# An antibody Fv against a Comamonadaceae helix-turn-helix regulator

The most distinctive residue of this site has no side chain: a glycine in a short loop between helices, offering its backbone to a binder. It belongs to our target, a helix-turn-helix transcriptional regulator from Comamonadaceae.

Target sequence: MERTFSTSEEPTPEERAASSFRMLEAACREAGHFITGDGRVTDEAVAGLLGIAKDTLANWRAEGKGPRHYRIGIKGGRVTYRLDDLARWIESTRDDGPC

Starting Fv: VH: EVQLVESGGGLVQPGRSLRLSCAASGFTLRWNILHWVRQAPGKGLEWVSGINVPINFIGYADSVKGRFIISRDNAKNSLHLQMNSLRVEDTALYYCAKTSLLVLRALFRDEDDDKHVWGQGTTVTVSS VL: QSVLTQPPSVSGAPGQRVTISCTGSSSSNIDIDYVHWYQQLPGTAPKLLIYDVNKRASGVPDRFSGSKSGTSASLAITGLQAEDEADYYCQSRDSKNNVYVFGGGTRLTVL

Folding the sequences together gives this model.
């Protein structure tokens, strides 16, 4: 049994990621982006959520950076992202100080 | 009420530096894209630099790359532009601007999803 | 030099319709789904009129509208009024580089 609680008024990394996930999910619903049963969305949706061009996101995939993605089949070359992975990735890129 | 207020402009000689500040009030910087935009006298708008705050993604116009450095200060809720090696062609009114990302428009219902806020600008004159 | 080309000026009589074009060069990587239009009255900061090609900003009359075709976007103003006399700028972004760009601007004169 944990006897000590965080004394910080700041949210934990897990709490921030969970909050970001809920924000991303709500933004997808507002924008009409389809979310699969296991919480995945298209690269178009992710680009919109992040405020970047789709080609920028594609370049990140080719460079091996950006949020984790999953490929669906070789034909078509479709890519999906999990919103929970996206939320965690956003929180991991969060500035710890001045840019 | 959302406001952006620029400061730090002035008259400087070519080759010197200036640091511009943009104080944000009525919102936190999170889930916004912040921009510096300039307008030379009698000319059009020119995008200078921007930062996508949630993902810390920075861009520069070719005309300023390597000379200007955009940054933010989360504690002061402010955006900055360090302008080094200034040239006469950098003479302009410098605006700070923001656009809200979809997350803010979807969750914080009192924020309009077409909300784009500009400051009034601060004047930089580079002259001998 | 902007990679987005606008006519330097347009004019129209009160009540008429004008359009302002915004065209990306064939050699540029313009994200045509990211087009904003701004109005700038003399001595003031720019004001957003249209975002994401065709969505009106809050408080903007429906006589302002936006559209796109190919690498070109257009701002249309119907029912032209004297208060519409201003400079108009389109804005887009590079689809491959993380930069934004304004068109050169269009001076609208109401005759």
């Amino acid at each position: 049994m944990e006897r000590t609680f965080s004394t910080s008024e700041e949210p934990t990394p897990e709490e921030r990621a969970a909050s970001s996930f809920r924000m991303l999910e709500a933004a997808c619903r507002e924008a009409g982006h389809f979310i699969t049963g296991d919480g995945r969305v298209t690269d178009e949706a992710v680009a919109g959520l992040l405020g970047i061009a789709k080609d920028t996101l594609a370049n990140w995939r080719a460079e091996g950076k950006g949020p984790r993605h999953y490929r669906i089949g070789i034909k078509g070359g479709r890519v999906t992202y999990r919103l929970d992975d996206l939320a965690r990735w956003i929180e991991s890129t969060r500035d710890d100080g001045p840019c | 009420e959302v406001q952006l207020v620029e400061s730090g402009g002035g008259l400087v000689q070519p080759g010197r530096s200036l640091r511009l500040s943009c104080a944000a009030s009525g919102f936190t910087l999170r889930w916004n894209i912040l921009h510096w935009v300039r307008q030379a006298p009698g000319k059009g708008l020119e995008w200078v630099s921007g930062i996508n705050v949630p993902i810390n993604f920075i861009g520069y116009a070719d005309s300023v790359k390597g000379r200007f450095i955009i940054s933010r200060d989360n504690a002061k809720n402010s955006l900055h532009l360090q302008m080094n090696s200034l040239r006469v062609e950098d003479t302009a009114l410098y605006y700070c601007a923001k656009t809200s990302l979809l997350v803010l428009r979807a969750l914080f219902r009192d924020e309009d999803d077409d909300k784009h806020v500009w400051g009034q600008g601060t004047t930089v004159t580079v002259s001998s | 030099q902007s990679v987005l080309t606008q006519p330097p000026s347009v004019s129209g009589a009160p009540g008429q319709r004008v359009t302002i074009s915004c065209t990306g060069s064939s050699s540029s990587n313009i994200d045509i789904d990211y087009v904003h239009w701004y109005q700038q009255l003399p001595g003031t900061a720019p004001k957003l009129l249209i975002y994401d090609v065709n969505k009106r900003a809050s408080g903007v009359p429906d006589r302002f509208s936006g559209s796109k075709s190919g690498t070109s976007a257009s701002l249309a103003i119907t029912g032209l009024q004297a208060e519409d006399e201003a400079d108009y700028y389109c804005q887009s972004r590079d689809s491959k580089n993380n930069v934004y760009v304004f068109g050169g601007g269009t001076r609208l004169t109401v005759l």

Numbering runs sequentially along each chain and follows no antibody scheme. Every structure here is a model, and every effect on binding is predicted by scoring it rather than measured.

At the start, light-chain R93 meets that loop at G51, I52 and A53. Heavy-chain CDR-H1 and CDR-H3 lie against the helix around target M23, while CDR-H2 reaches target W60 and W89. Each substitution is made on the best design so far, the baseline.

## Round 1: light-chain R93A

Light-chain R93, in CDR-L3, hydrogen-bonds to the backbone of target G51 and I52 and rests against I52 and A53. With alanine, the design is predicted to bind far worse. Only a glancing contact with A53 remains, and a backbone hydrogen bond between light-chain S95 and target T56 also disappears. The arginine probably holds this region in register.

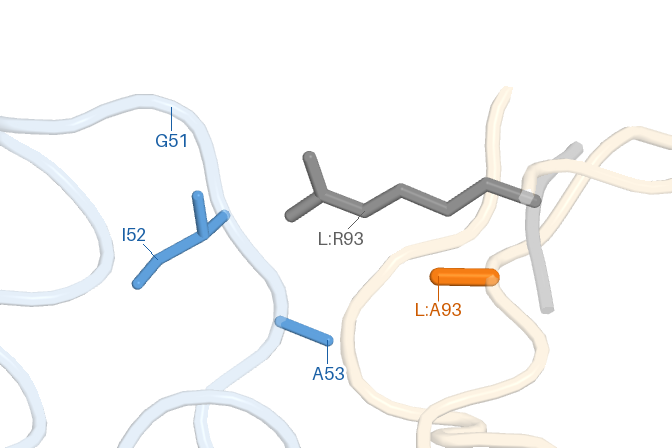
Light-chain R93A, with the old side chain in gray, the new one in orange and target G51, I52 and A53 in blue. These views use one predicted model apiece and draw its polar contacts as dashes; the description keeps to bonds found in a majority of the models.

## Round 2: light-chain R93F

Phenylalanine replaces the same arginine at the target's G51–A53 loop. The calculation strongly disfavors it. The variant cannot be placed reliably, so its contacts are unknown, though a phenyl ring could not supply the arginine's hydrogen bonds.

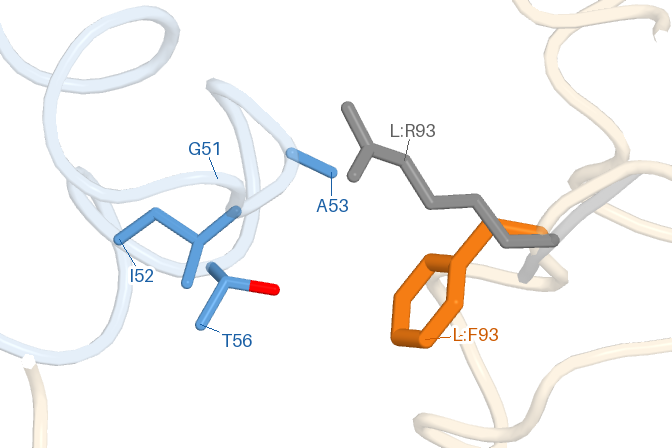
Light-chain R93F, superposed on the baseline pose, with target G51, I52, A53 and T56.

## Round 3: heavy-chain F57Y

Heavy-chain F57, in CDR-H2, lies against target I52 and W60. With tyrosine the modelled interface improves, and F57Y joins the baseline. The ring keeps both partners and adds target T56, while several contacts shift elsewhere. Tyrosine plausibly suits a spot where hydrophobic surface meets a polar threonine.

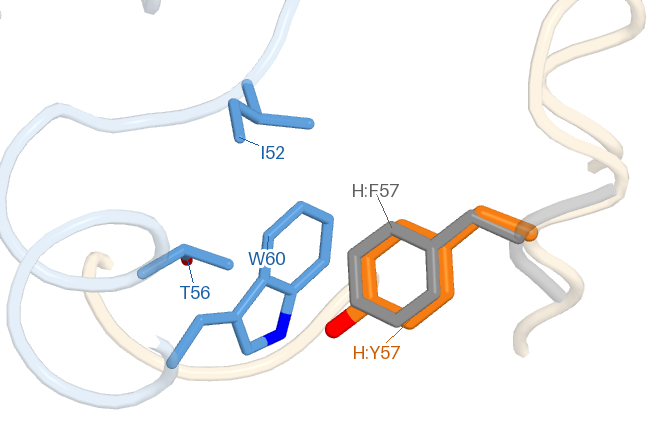
Heavy-chain F57Y beside target I52, T56 and W60.

## Round 4: heavy-chain E111D

Heavy-chain E111, in CDR-H3, has no persistent target contact. Shortening it to aspartate is predicted to be neutral, and the baseline stays. Aspartate finds no partner either and keeps the charge, which probably explains the indifference.

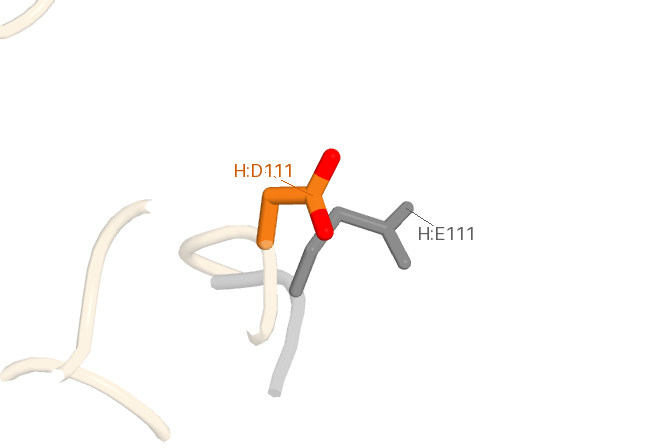
Heavy-chain E111D, with no target residue near enough to draw.

## Round 5: heavy-chain A106L

Heavy-chain A106, also in CDR-H3, sits against target A26, A27 and E30. Leucine is inferior by the score. It touches E30 and A31 but leaves A26 and A27, suggesting that only a small side chain nestles close to this alanine-rich helix face.

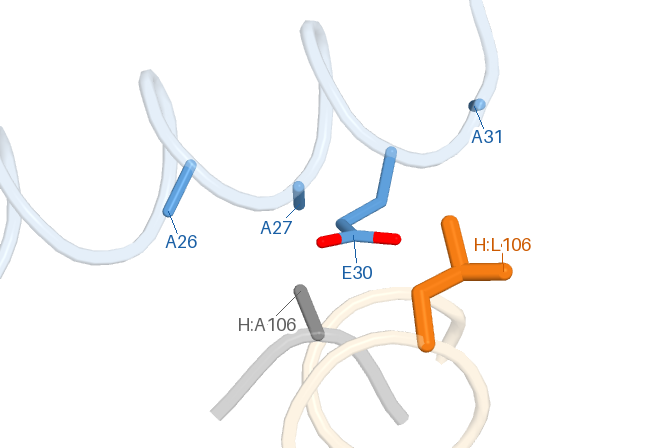
Heavy-chain A106L with target A26, A27, E30 and A31.

## Round 6: heavy-chain I55L

Heavy-chain I55, in CDR-H2, leans on target W89. Its isomer leucine is predicted to be deleterious. It keeps W89 and adds target L50, so the contacts do not explain the loss; side-chain shape may matter.

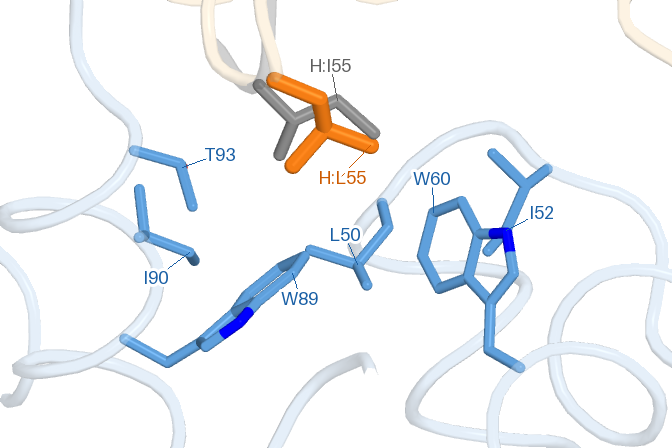
Heavy-chain I55L among target residues including L50, W60 and W89.

## Round 7: heavy-chain N56K

Next door, heavy-chain N56 grazes target T93 and D95. With lysine, the modelled interface deteriorates. The longer chain lies along target R94 and D95, and heavy-chain R30 loses its packing with R94. Any attraction to D95 may be outweighed by bringing positive charge near that target arginine.

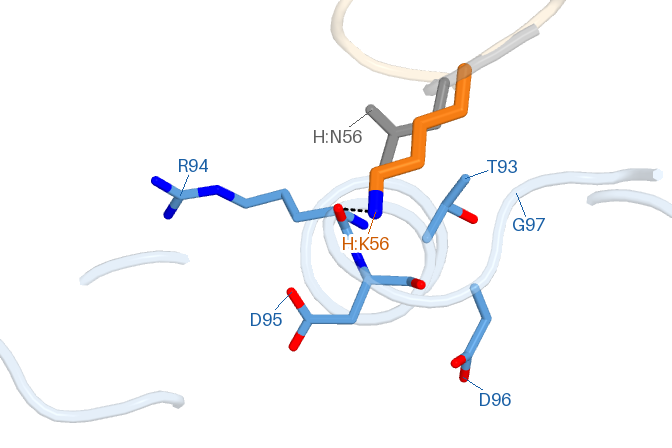
Heavy-chain N56K beside the target stretch from T93 to G97.

## Round 8: light-chain D94W

Light-chain D94, in CDR-L3, only brushes target A53. Tryptophan is about equal by the score and is not kept. Even this large ring merely skims target A53 and T56, and contacts gained and lost elsewhere may cancel.

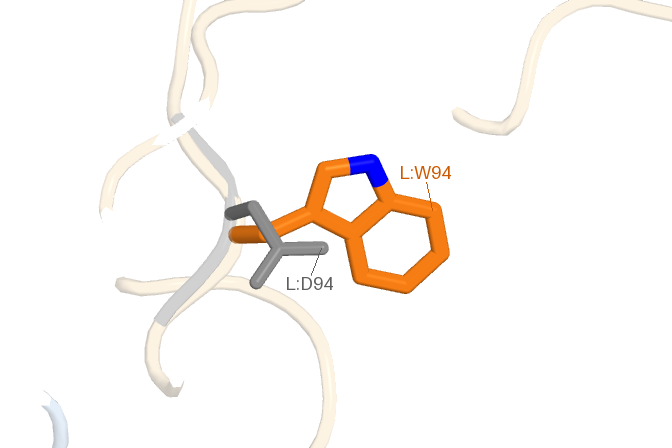
Light-chain D94W, with no target residue within drawing range.

## Round 9: light-chain D31M

Light-chain D31, in CDR-L1, rests on target A53. Methionine is predicted to be strongly deleterious. It makes no lasting target contact. The short aspartate may fit this spot closely or help organize the light-chain loops.

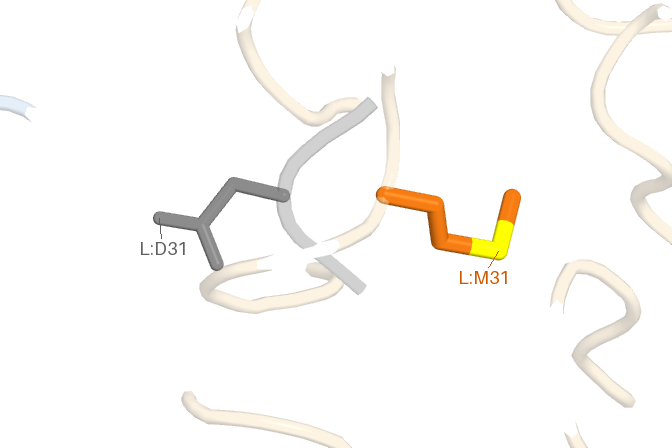
Light-chain D31M, with the baseline binder superposed on the new pose and no target residue close enough to show.

## Round 10: light-chain D31E

Glutamate keeps the charge of that aspartate beside target A53 and adds a methylene. The design is predicted to bind far worse. Glutamate touches A53 and hydrogen-bonds to the backbone of target K54, but light-chain R93 comes off A53. Charge alone seems insufficient; the length probably matters too.

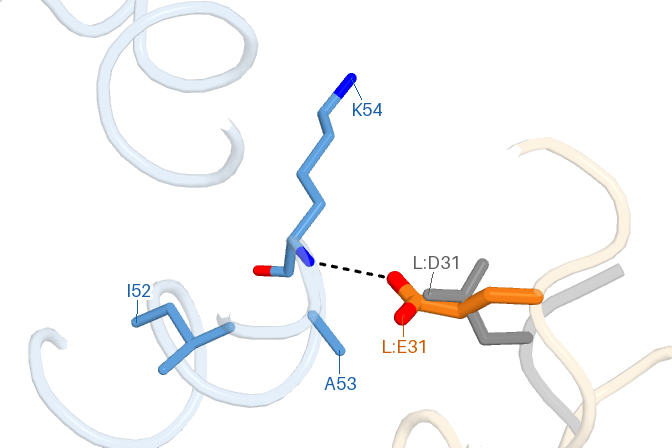
Light-chain D31E with target I52, A53 and K54.

## Round 11: heavy-chain L107I

Heavy-chain L107, in CDR-H3, contacts target M23. Isoleucine is neither favored nor disfavored, so leucine stays. The new residue only grazes target A26, but heavy-chain R30 and L102 regain contact with target S20 and A27 respectively, perhaps compensating.

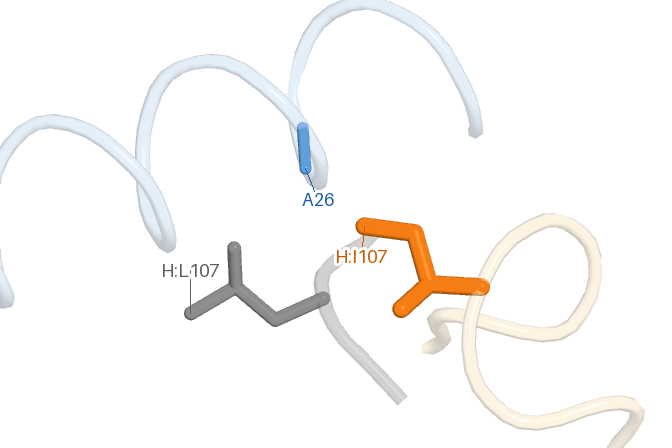
Heavy-chain L107I near target A26, with the baseline binder superposed on the new pose.

## Round 12: heavy-chain P54I

Heavy-chain P54, in CDR-H2, lightly touches target I90, T93 and R94. The calculation disfavors isoleucine. It settles against I90, while heavy-chain W31 loses that contact. A side chain branched so near the backbone may fit awkwardly here.

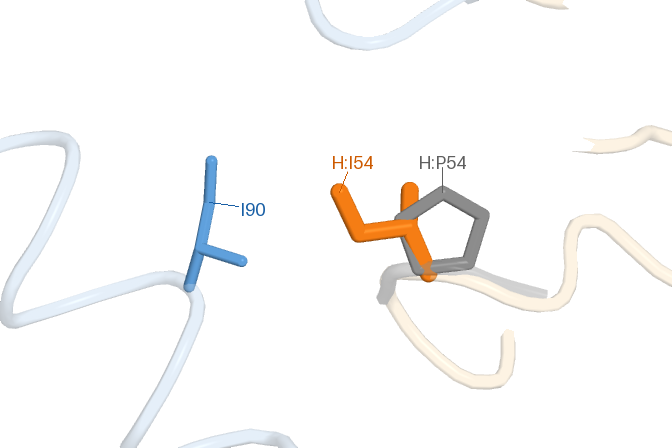
Heavy-chain P54I next to target I90.

## Round 13: heavy-chain R30W

Heavy-chain R30, in CDR-H1, lies against target R94 despite their like charges. Tryptophan is predicted to be neutral and is not carried forward. It keeps that packing without the repulsion, but heavy-chain contacts with target L24, L50 and G51 are lost, possibly offsetting the relief.

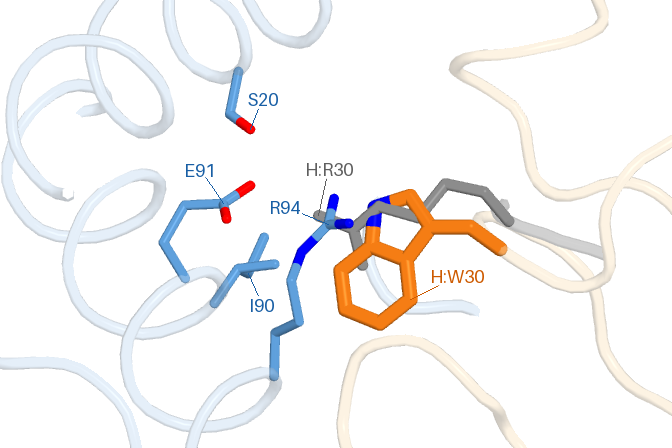
Heavy-chain R30W with target S20, I90, E91 and R94.

## Round 14: heavy-chain W31L

Heavy-chain W31, in CDR-H1, spans target M23, L24 and I90. With leucine, the modelled interface deteriorates sharply. Leucine holds none of these, and heavy-chain R30 no longer rests on target R94. Bridging these helices likely takes the reach of a broad ring.

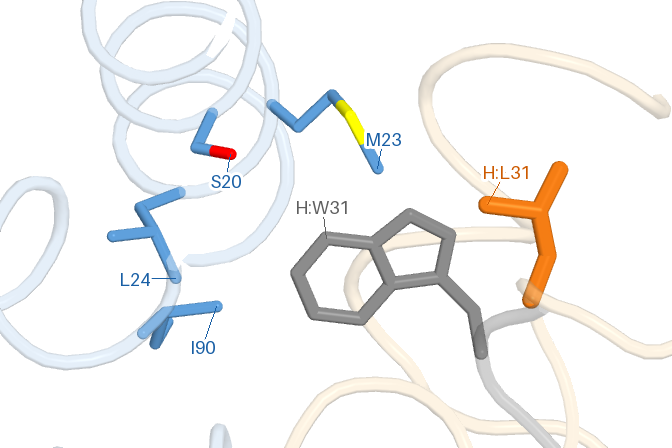
Heavy-chain W31L with target S20, M23, L24 and I90.

## Round 15: light-chain Y34R

Light-chain Y34, in CDR-L1, has no stable partner on the target. The arginine variant is predicted to bind worse. Arginine has no partner either, but a hydrogen bond to target T56 shifts from the backbone of light-chain S95 to that of K96. The cause is unclear and may be indirect.

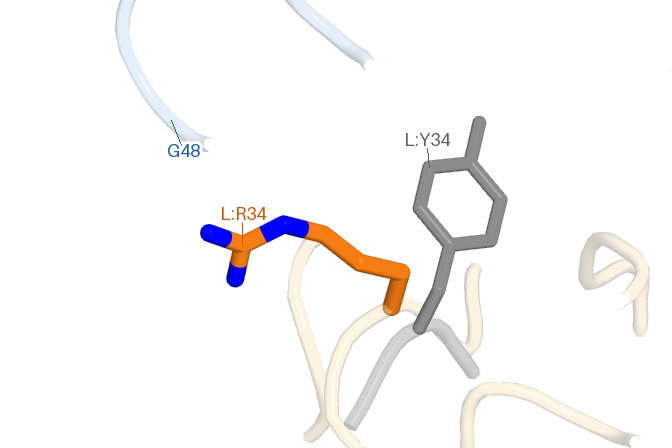
Light-chain Y34R near target G48.

## Round 16: light-chain R93M

Methionine puts a long, uncharged chain in place of the arginine that hydrogen-bonds to target G51 and I52. It is far inferior by the score. Packing against target I52 and A53 survives, but the hydrogen bonds do not. Taken with alanine and phenylalanine, this points to backbone recognition as the arginine's main contribution.

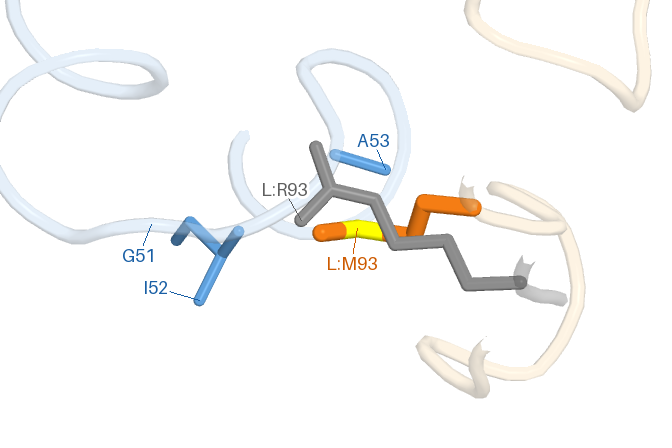
Light-chain R93M beside target G51, I52 and A53.

## Round 17: heavy-chain I55V

Valine trims a carbon from heavy-chain I55, which contacts target W89. The substitution is predicted to be deleterious. Valine touches target L50, W60 and W89, while heavy-chain Y57 loses target I52. As with leucine, additional partners bring no predicted benefit, suggesting that isoleucine's particular shape fits best of those tried.

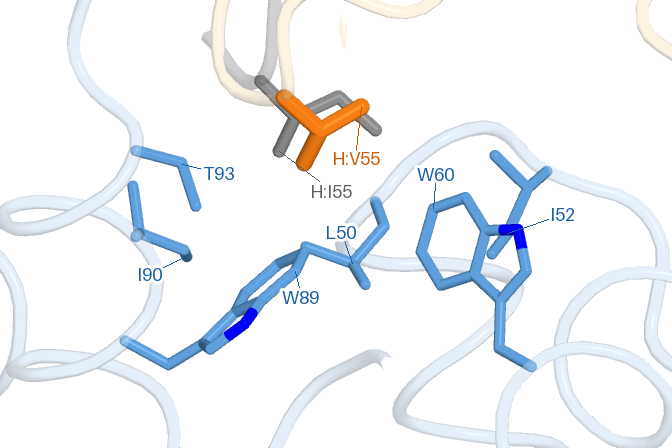
Heavy-chain I55V among target residues including L50, I52, W60 and W89.

## Round 18: heavy-chain P54L

Leucine replaces the CDR-H2 proline that skims target I90, T93 and R94. The calculation favors it, and P54L enters the baseline. Leucine contacts both target L50 and I90, and heavy-chain L107 gains target A26 and A27, although heavy-chain W31 gives up target L24 and I90. Branching farther from the backbone probably lets leucine reach L50, which isoleucine does not.

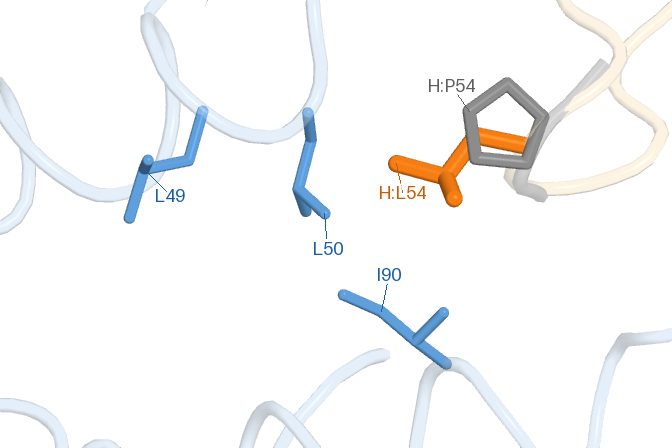
Heavy-chain P54L with target L49, L50 and I90.

## The resulting design

The best design carries heavy-chain P54L + F57Y. It is predicted to bind better than the start, and its interface is modelled with confidence.

Final Fv: VH: EVQLVESGGGLVQPGRSLRLSCAASGFTLRWNILHWVRQAPGKGLEWVSGINVLINYIGYADSVKGRFIISRDNAKNSLHLQMNSLRVEDTALYYCAKTSLLVLRALFRDEDDDKHVWGQGTTVTVSS VL: QSVLTQPPSVSGAPGQRVTISCTGSSSSNIDIDYVHWYQQLPGTAPKLLIYDVNKRASGVPDRFSGSKSGTSASLAITGLQAEDEADYYCQSRDSKNNVYVFGGGTRLTVL

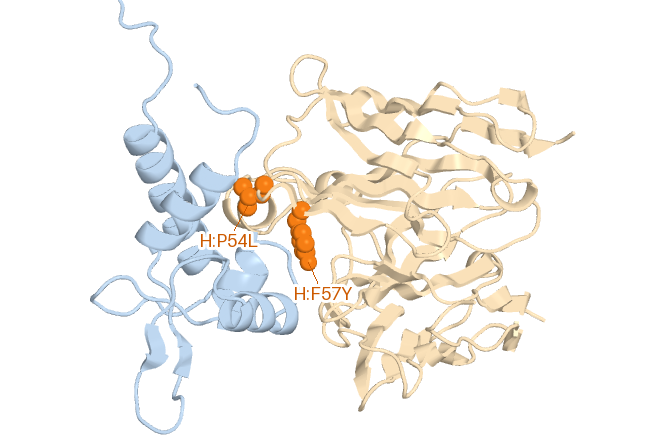
The whole final complex, with the target in pale blue, the binder in pale orange and the side chains of heavy-chain P54L + F57Y as orange spheres.

## What this target wants

At the target's G51–A53 loop, the predictions favor light-chain R93 donating hydrogen bonds to the backbone, with the short light-chain D31 against A53. On the hydrophobic surface they favor specific CDR-H2 shapes: heavy-chain L54 between target L50 and I90, heavy-chain I55 on target W89, and heavy-chain Y57 across target I52, T56 and W60. Along the helix bearing target M23, they prefer a large aromatic at heavy-chain 31 and a small residue at heavy-chain 106.

The calculations disfavor lysine at heavy-chain 56, near target R94, and arginine at light-chain 34. They also argue against treating similar side chains as interchangeable at close-fitting positions: glutamate for aspartate at light-chain 31, leucine or valine for isoleucine at heavy-chain 55, and isoleucine rather than leucine at heavy-chain 54 are all predicted to bind worse.